# Designing a minibinder against a MarR family regulator

A phenylalanine on a loop, next to a tyrosine, gives this site its aromatic centre. The target is a MarR family transcriptional regulator from Cytophagia, and a 69-residue minibinder meets it with helices 1 and 2. All structures and binding effects here are computed, not measured.

Target sequence: MSDEEFDVMDELYFVQPFDYLIEELEMTASELKEVLRGLLKRGWIKCFYNMNDEVFEDQLDFENAFQDYYYLATKTGLLAHNGR

Starting binder: SEKERELRRIKIEFIEANADEIFALPDDKKTRAMIEMQKASDALERRSDHIDEAELKREFAEILEKIRQ

Each round makes substitutions in the incumbent, the best binder so far.

## Round 1: Met34Leu

Is Met34Leu predicted to be a gain-of-affinity substitution?

Result: No, it reduces predicted affinity. Met34, on binder helix 2, rests against the target's Phe14 and Leu72. Leucine is shorter and less flexible and may fit less easily here, but the variant cannot be placed reliably on the target. The starting design stays.

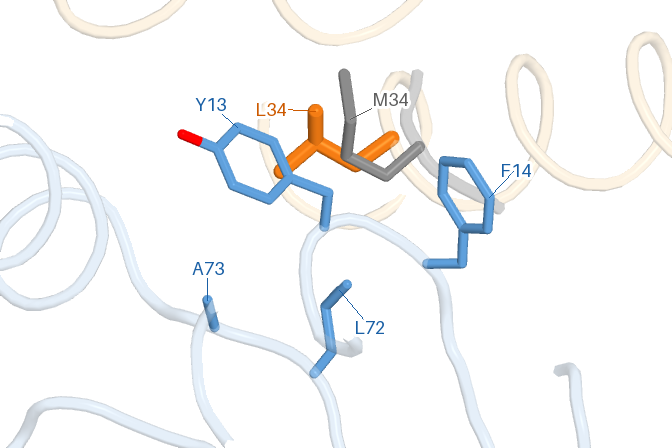
Met34Leu near target Tyr13, Phe14 and Leu72, with the old side chain gray, the new one orange and target residues blue. Here and below, any dashes link polar atoms that lie close in one sampled model; a bond that most other predictions lack is treated as absent in the text.

## Round 2: Lys39Leu

In the model, does Lys39Leu tighten or loosen the complex?

Result: It loosens the modelled complex. Lys39, on binder helix 2, lies against target Met51 and hydrogen-bonds to target Asn52. Leucine may be too nonpolar for this spot, although no dependable bound structure emerges to show it. Lysine is retained.

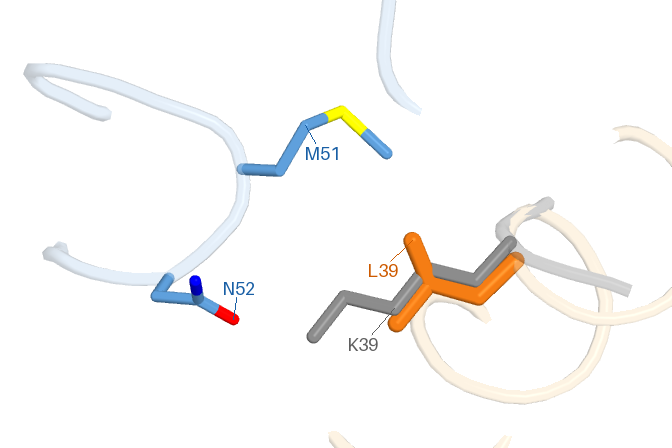
Lys39Leu beside target Met51 and Asn52.

## Round 3: Ile15Val and Met34Leu

How does a binder with Ile15Val and Met34Leu compare with the incumbent?

Result: It probably underperforms the incumbent. Ile15, on binder helix 1, touches target Tyr13 and Phe14, while binder Met34 meets Phe14 from helix 2. Both substitutions shorten side chains around the aromatic pair, and the variant's placement is uncertain. Met34Leu already loses alone, so valine need not be responsible. Neither is kept.

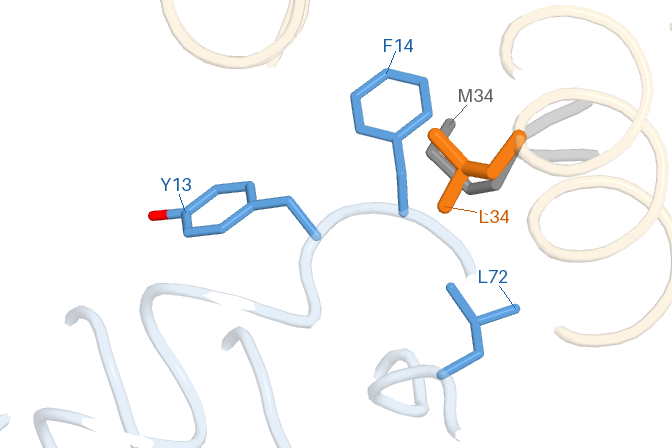
Met34Leu with target Tyr13, Phe14 and Leu72.

## Round 4: Asp27Leu and Lys30Met

Asp27Leu with Lys30Met would impair recognition of the target. True?

Result: True, recognition is predicted to suffer. On binder helix 2, Asp27 forms a salt bridge with target Lys46 and a hydrogen bond to the backbone of target Lys75. Binder Lys30 bonds to the target's Ala73 backbone and leans on its Lys75. The new side chains cannot supply those polar interactions, and no clear binding arrangement is found. The pair is dropped, its separate effects unknown.

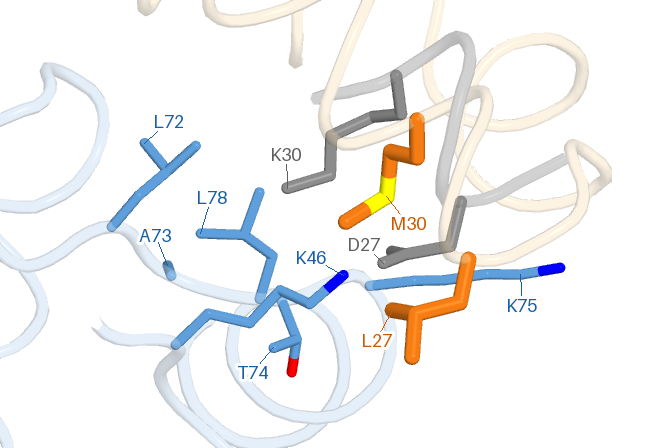
Asp27Leu and Lys30Met near target Lys46, Ala73 and Lys75.

## Round 5: Ile35Tyr

Is predicted binding increased, decreased or unchanged by Ile35Tyr?

Result: Greatly decreased. Ile35, on binder helix 2, sits against target Val15 and Phe48. Tyrosine's large ring and hydroxyl may be hard to accommodate on this nonpolar patch, though the model offers no trustworthy placement to check. Isoleucine stays.

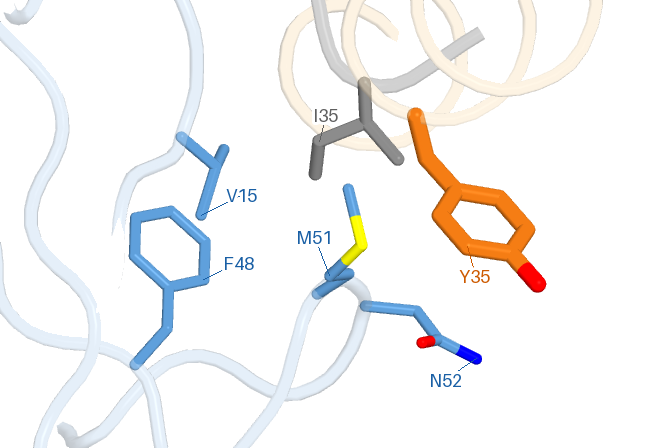
Ile35Tyr among target Val15, Phe48 and Met51.

## Round 6: Thr31Trp

Is Thr31Trp expected to raise affinity?

Result: No, computed affinity falls. Thr31, on binder helix 2, hydrogen-bonds to the target's Lys46 and touches its Phe48 and Leu72. Tryptophan removes the hydroxyl and may crowd these strand residues; its own contacts cannot be assigned with confidence. The incumbent stands.

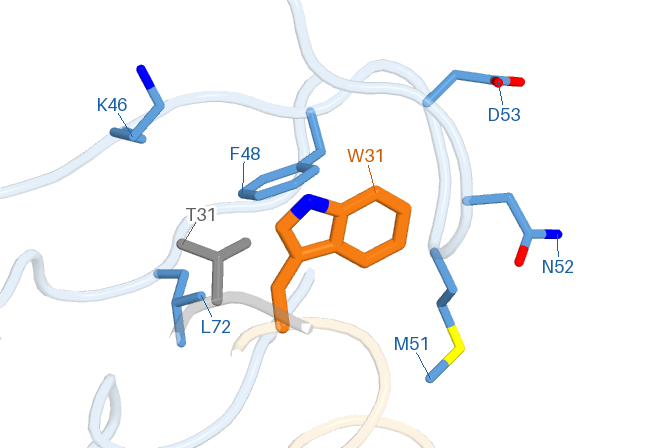
Thr31Trp facing target Lys46, Phe48 and Leu72.

## Round 7: Ser1Tyr

Does Ser1Tyr tighten or loosen the modelled complex?

Result: Neither; the modelled complex is about as tight as before. At the binder's N-terminus, neither side chain makes lasting contact with the target, so the ring apparently has nothing to contribute. Serine remains.

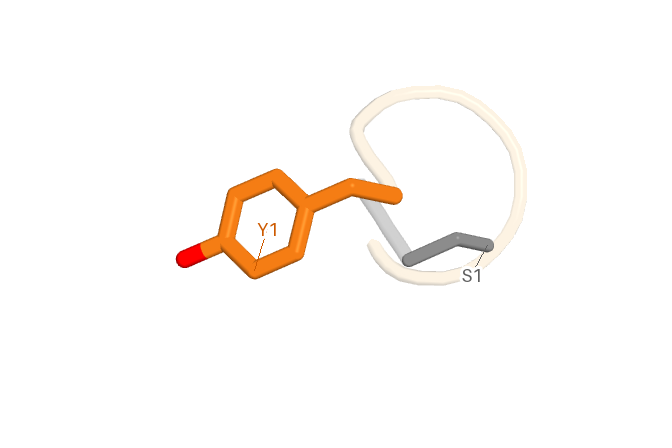
Ser1Tyr, with no target residue close enough to be drawn.

## Round 8: Lys30Val

How does Lys30Val fare against the incumbent?

Result: It is predicted to outperform the incumbent by a wide margin. Valine gives up lysine's hydrogen bond to the target's Ala73 backbone but still rests on target Lys75. A plausible benefit is that a compact nonpolar group now meets that lysine's carbon chain, without a second positive charge nearby.

Other contacts shift too. Binder Lys11 gains a hydrogen bond to the target's Tyr13 backbone, and binder Met34 reaches target Tyr13 and Leu78. Meanwhile, binder Ile15 leaves target Phe14, and binder Thr31 leaves target Phe48 and Leu72. This variant becomes the incumbent.

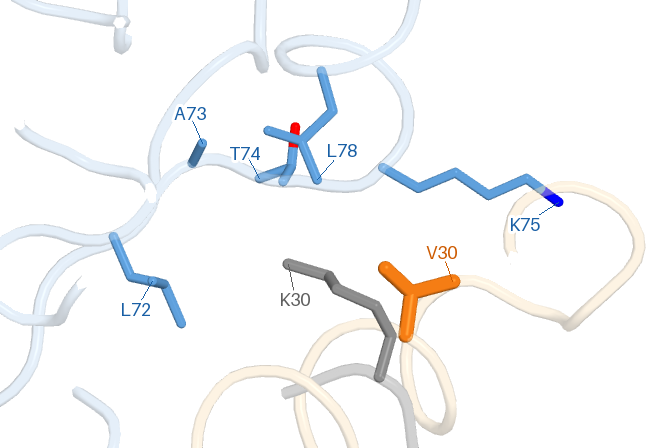
Lys30Val beside target Ala73, Lys75 and Leu78.

## Round 9: Met34Leu

With Val30 in the binder, Met34Leu would impair recognition. True?

Result: Not true; predicted recognition improves. Leucine keeps methionine's contacts with target Leu72 and Leu78 and loses the one with target Tyr13, which does not itself explain the gain. The same substitution loses in round 1, so Val30 may seat helix 2 in a way that suits a shorter, branched side chain. Leu34 is carried forward.

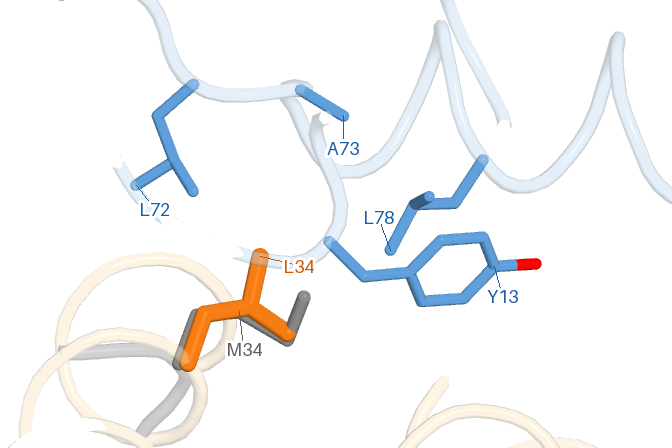
Met34Leu with target Tyr13, Leu72 and Leu78.

## Round 10: Gln38Trp

Does Gln38Trp leave computed binding increased, decreased or unchanged?

Result: Sharply decreased. Gln38, on binder helix 2, fits against target Phe14, Val15 and Met51 and hydrogen-bonds to the Val15 backbone. Tryptophan still touches Phe14 and Met51 but loses Val15 altogether. Extra aromatic surface seems a poor exchange for a well-placed amide, and glutamine stays.

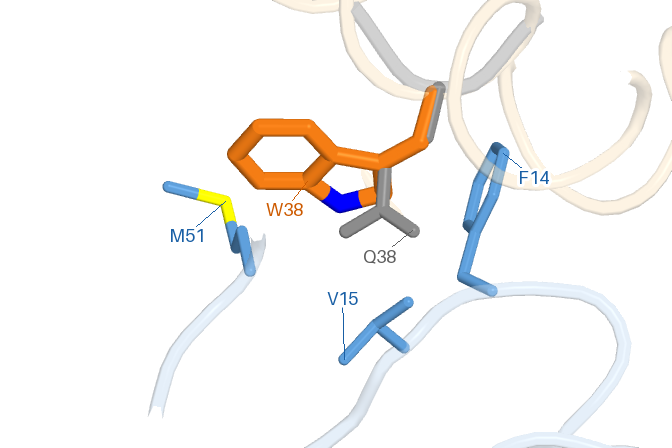
Gln38Trp against target Phe14, Val15 and Met51.

## Round 11: Glu16Asn

Is Glu16Asn a gain-of-affinity substitution in the model?

Result: No, predicted affinity is essentially unchanged. Either side chain, on binder helix 1, only grazes target Asn82, suggesting a peripheral position. Binder Glu4 also comes near the like-charged target Glu24, at no evident cost. The substitution is not adopted.

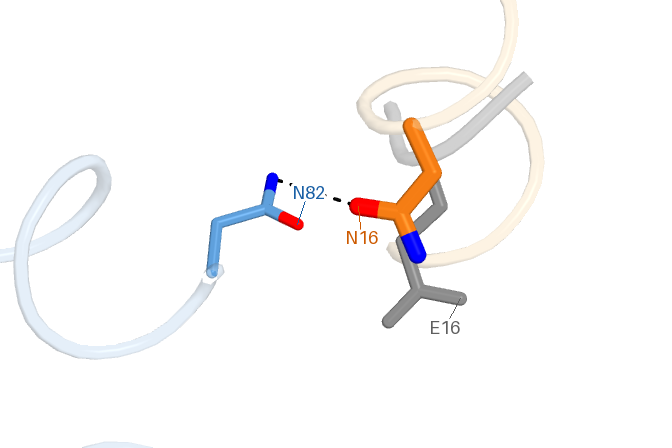
Glu16Asn near target Asn82.

## Round 12: Lys11Val and Val30Ile

Do Lys11Val and Val30Ile together tighten or loosen the modelled complex?

Result: They tighten it in the model. On binder helix 1, Val11 keeps contact with target Phe14 while giving up lysine's bond to the target's Tyr13 backbone. Binder Ile30 remains on target Lys75. Binder Leu7 now reaches Phe14 too, and binder Glu4 hydrogen-bonds to target Gln16 and touches target Tyr20. Better nonpolar coverage may explain the gain, but neither substitution can be credited alone. Both enter the incumbent.

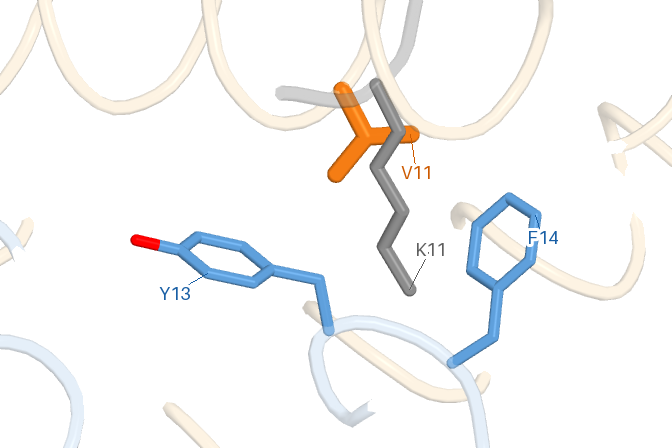
Lys11Val beside target Tyr13 and Phe14.

## Round 13: Ile15Val

How does Ile15Val alone compare with the incumbent?

Result: It probably matches the incumbent. Valine, one carbon smaller, still reaches target Tyr13. Binder Val11 now touches that residue as well, perhaps offsetting the lost bulk. Isoleucine is retained.

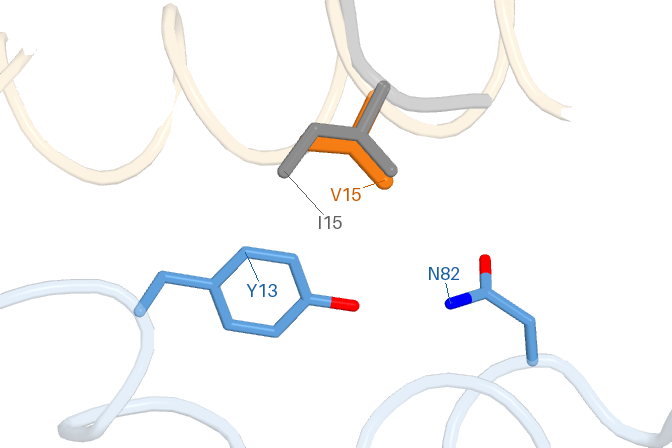
Ile15Val with target Tyr13 and Asn82.

## Round 14: Lys39Glu

Lys39Glu would impair recognition of the target. True?

Result: Not true; predicted recognition holds about steady. Glutamate loses the contact with target Met51 and the hydrogen bond to target Asn52, which it merely brushes. Those interactions therefore look dispensable here. Leucine's loss in round 2 could reflect its nonpolar character or the different background. Lysine stays.

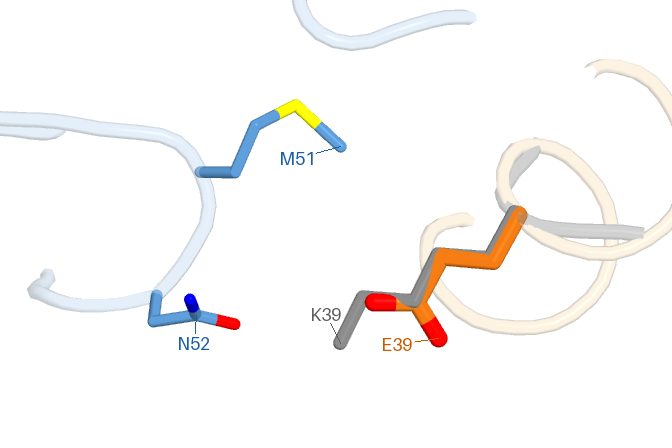
Lys39Glu near target Met51 and Asn52.

## Round 15: Ile15Val and Pro26Asp

With Ile15Val and Pro26Asp, is expected binding increased, decreased or unchanged?

Result: Roughly unchanged. Binder Val15 and Val11 again meet target Tyr13, and position 26, in the binder's loop, only skims target Lys75 before and after. Binder Thr31 settles against target Lys46. Binder Glu4 leaves target Gln16 and Tyr20 and approaches target Glu24, which loses its salt bridge to binder Arg5. These outlying contacts may matter little, or the changes may cancel. Neither substitution is kept.

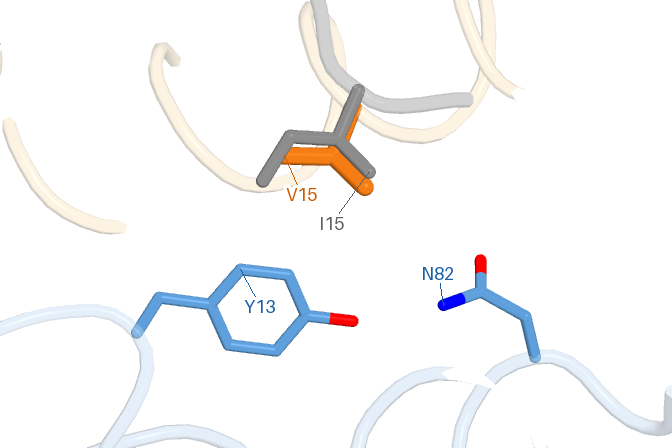
Ile15Val alongside target Tyr13 and Asn82.

## Round 16: Ile12Tyr and Phe23Val

Are Ile12Tyr and Phe23Val together predicted to gain affinity?

Result: No, they reduce predicted affinity. Both lie on binder helix 1. Tyr12 keeps isoleucine's contact with target Tyr13 and adds target His81 and Asn82, hydrogen-bonding to the latter. Val23 preserves the backbone hydrogen bond to target Lys75 and the contact with target Leu79, but no longer reaches target Leu78. Losing the phenyl ring may outweigh the new contacts, although tyrosine could carry its own cost. The incumbent stands.

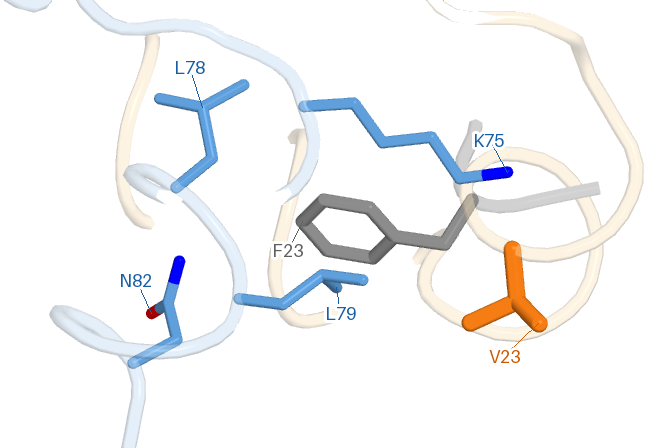
Phe23Val facing target Lys75, Leu78 and Leu79.

## Round 17: Asp28Ser

In the model, does Asp28Ser tighten or loosen the complex?

Result: Neither; modelled binding is about the same. Although it follows Asp27 on binder helix 2, position 28 has no persistent contact with the target in either form. Aspartate remains.

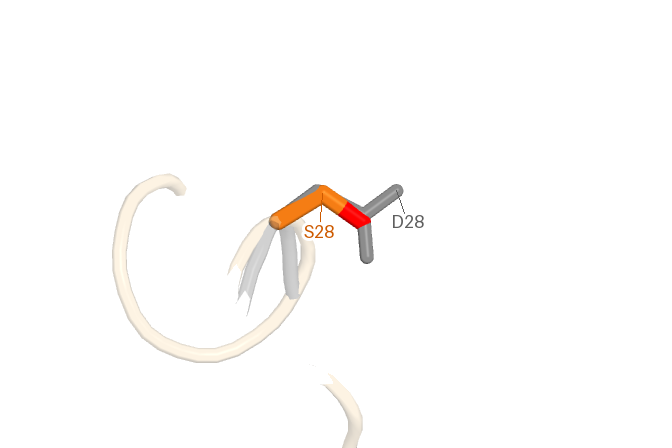
Asp28Ser, with no target residue near enough to show.

## The resulting design

The best design is the incumbent from round 12, which carries Lys11Val, Lys30Ile and Met34Leu relative to the start. It is predicted to far outperform the starting binder, and its interface is modelled with confidence.

Final binder: SEKERELRRIVIEFIEANADEIFALPDDKITRALIEMQKASDALERRSDHIDEAELKREFAEILEKIRQ

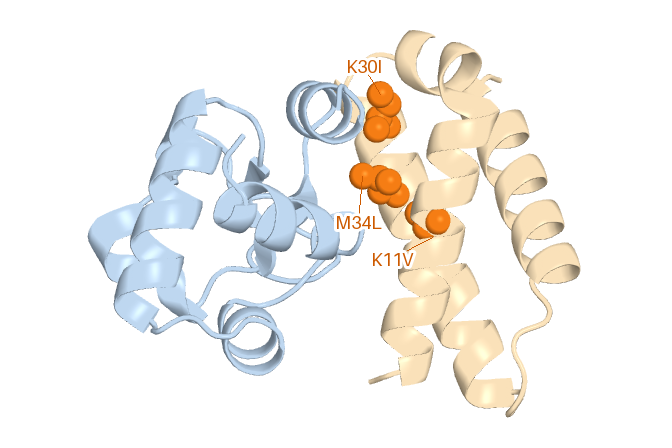
The whole final complex, with the target pale blue, the binder pale orange and the side chains that differ from the start as orange spheres.

## What this target wants from a binder

The predictions favor compact nonpolar side chains around the target's aromatic loop: binder Leu7 and Val11 against Phe14, and binder Ile12 and Ile15 against Tyr13, with valine tolerated at 15. They also favor valine or isoleucine over lysine at binder position 30, opposite target Lys75. With that change in place, leucine at 34 suits target Leu72 and Leu78. Binder Phe23 covers target Leu78 and Leu79, and binder Ile35 covers target Phe48 and Met51.

The favored designs keep particular polar partners: binder Gln38 for the target's Val15 backbone, binder Asp27 and Thr31 for target Lys46, and the binder's backbone at 23 and 25 for target Lys75. Binder positions 1, 16, 26 and 28 tolerate the substitutions tried, and 39 accepts either charge.

The predictions argue against large aromatics at binder positions 31, 35 and 38 and, in the starting background, leucine at 39. They also disfavor the tested pairs that remove Asp27 or Phe23. More contacts need not mean tighter predicted binding, and a rejected substitution can deserve another try once a neighbor has changed.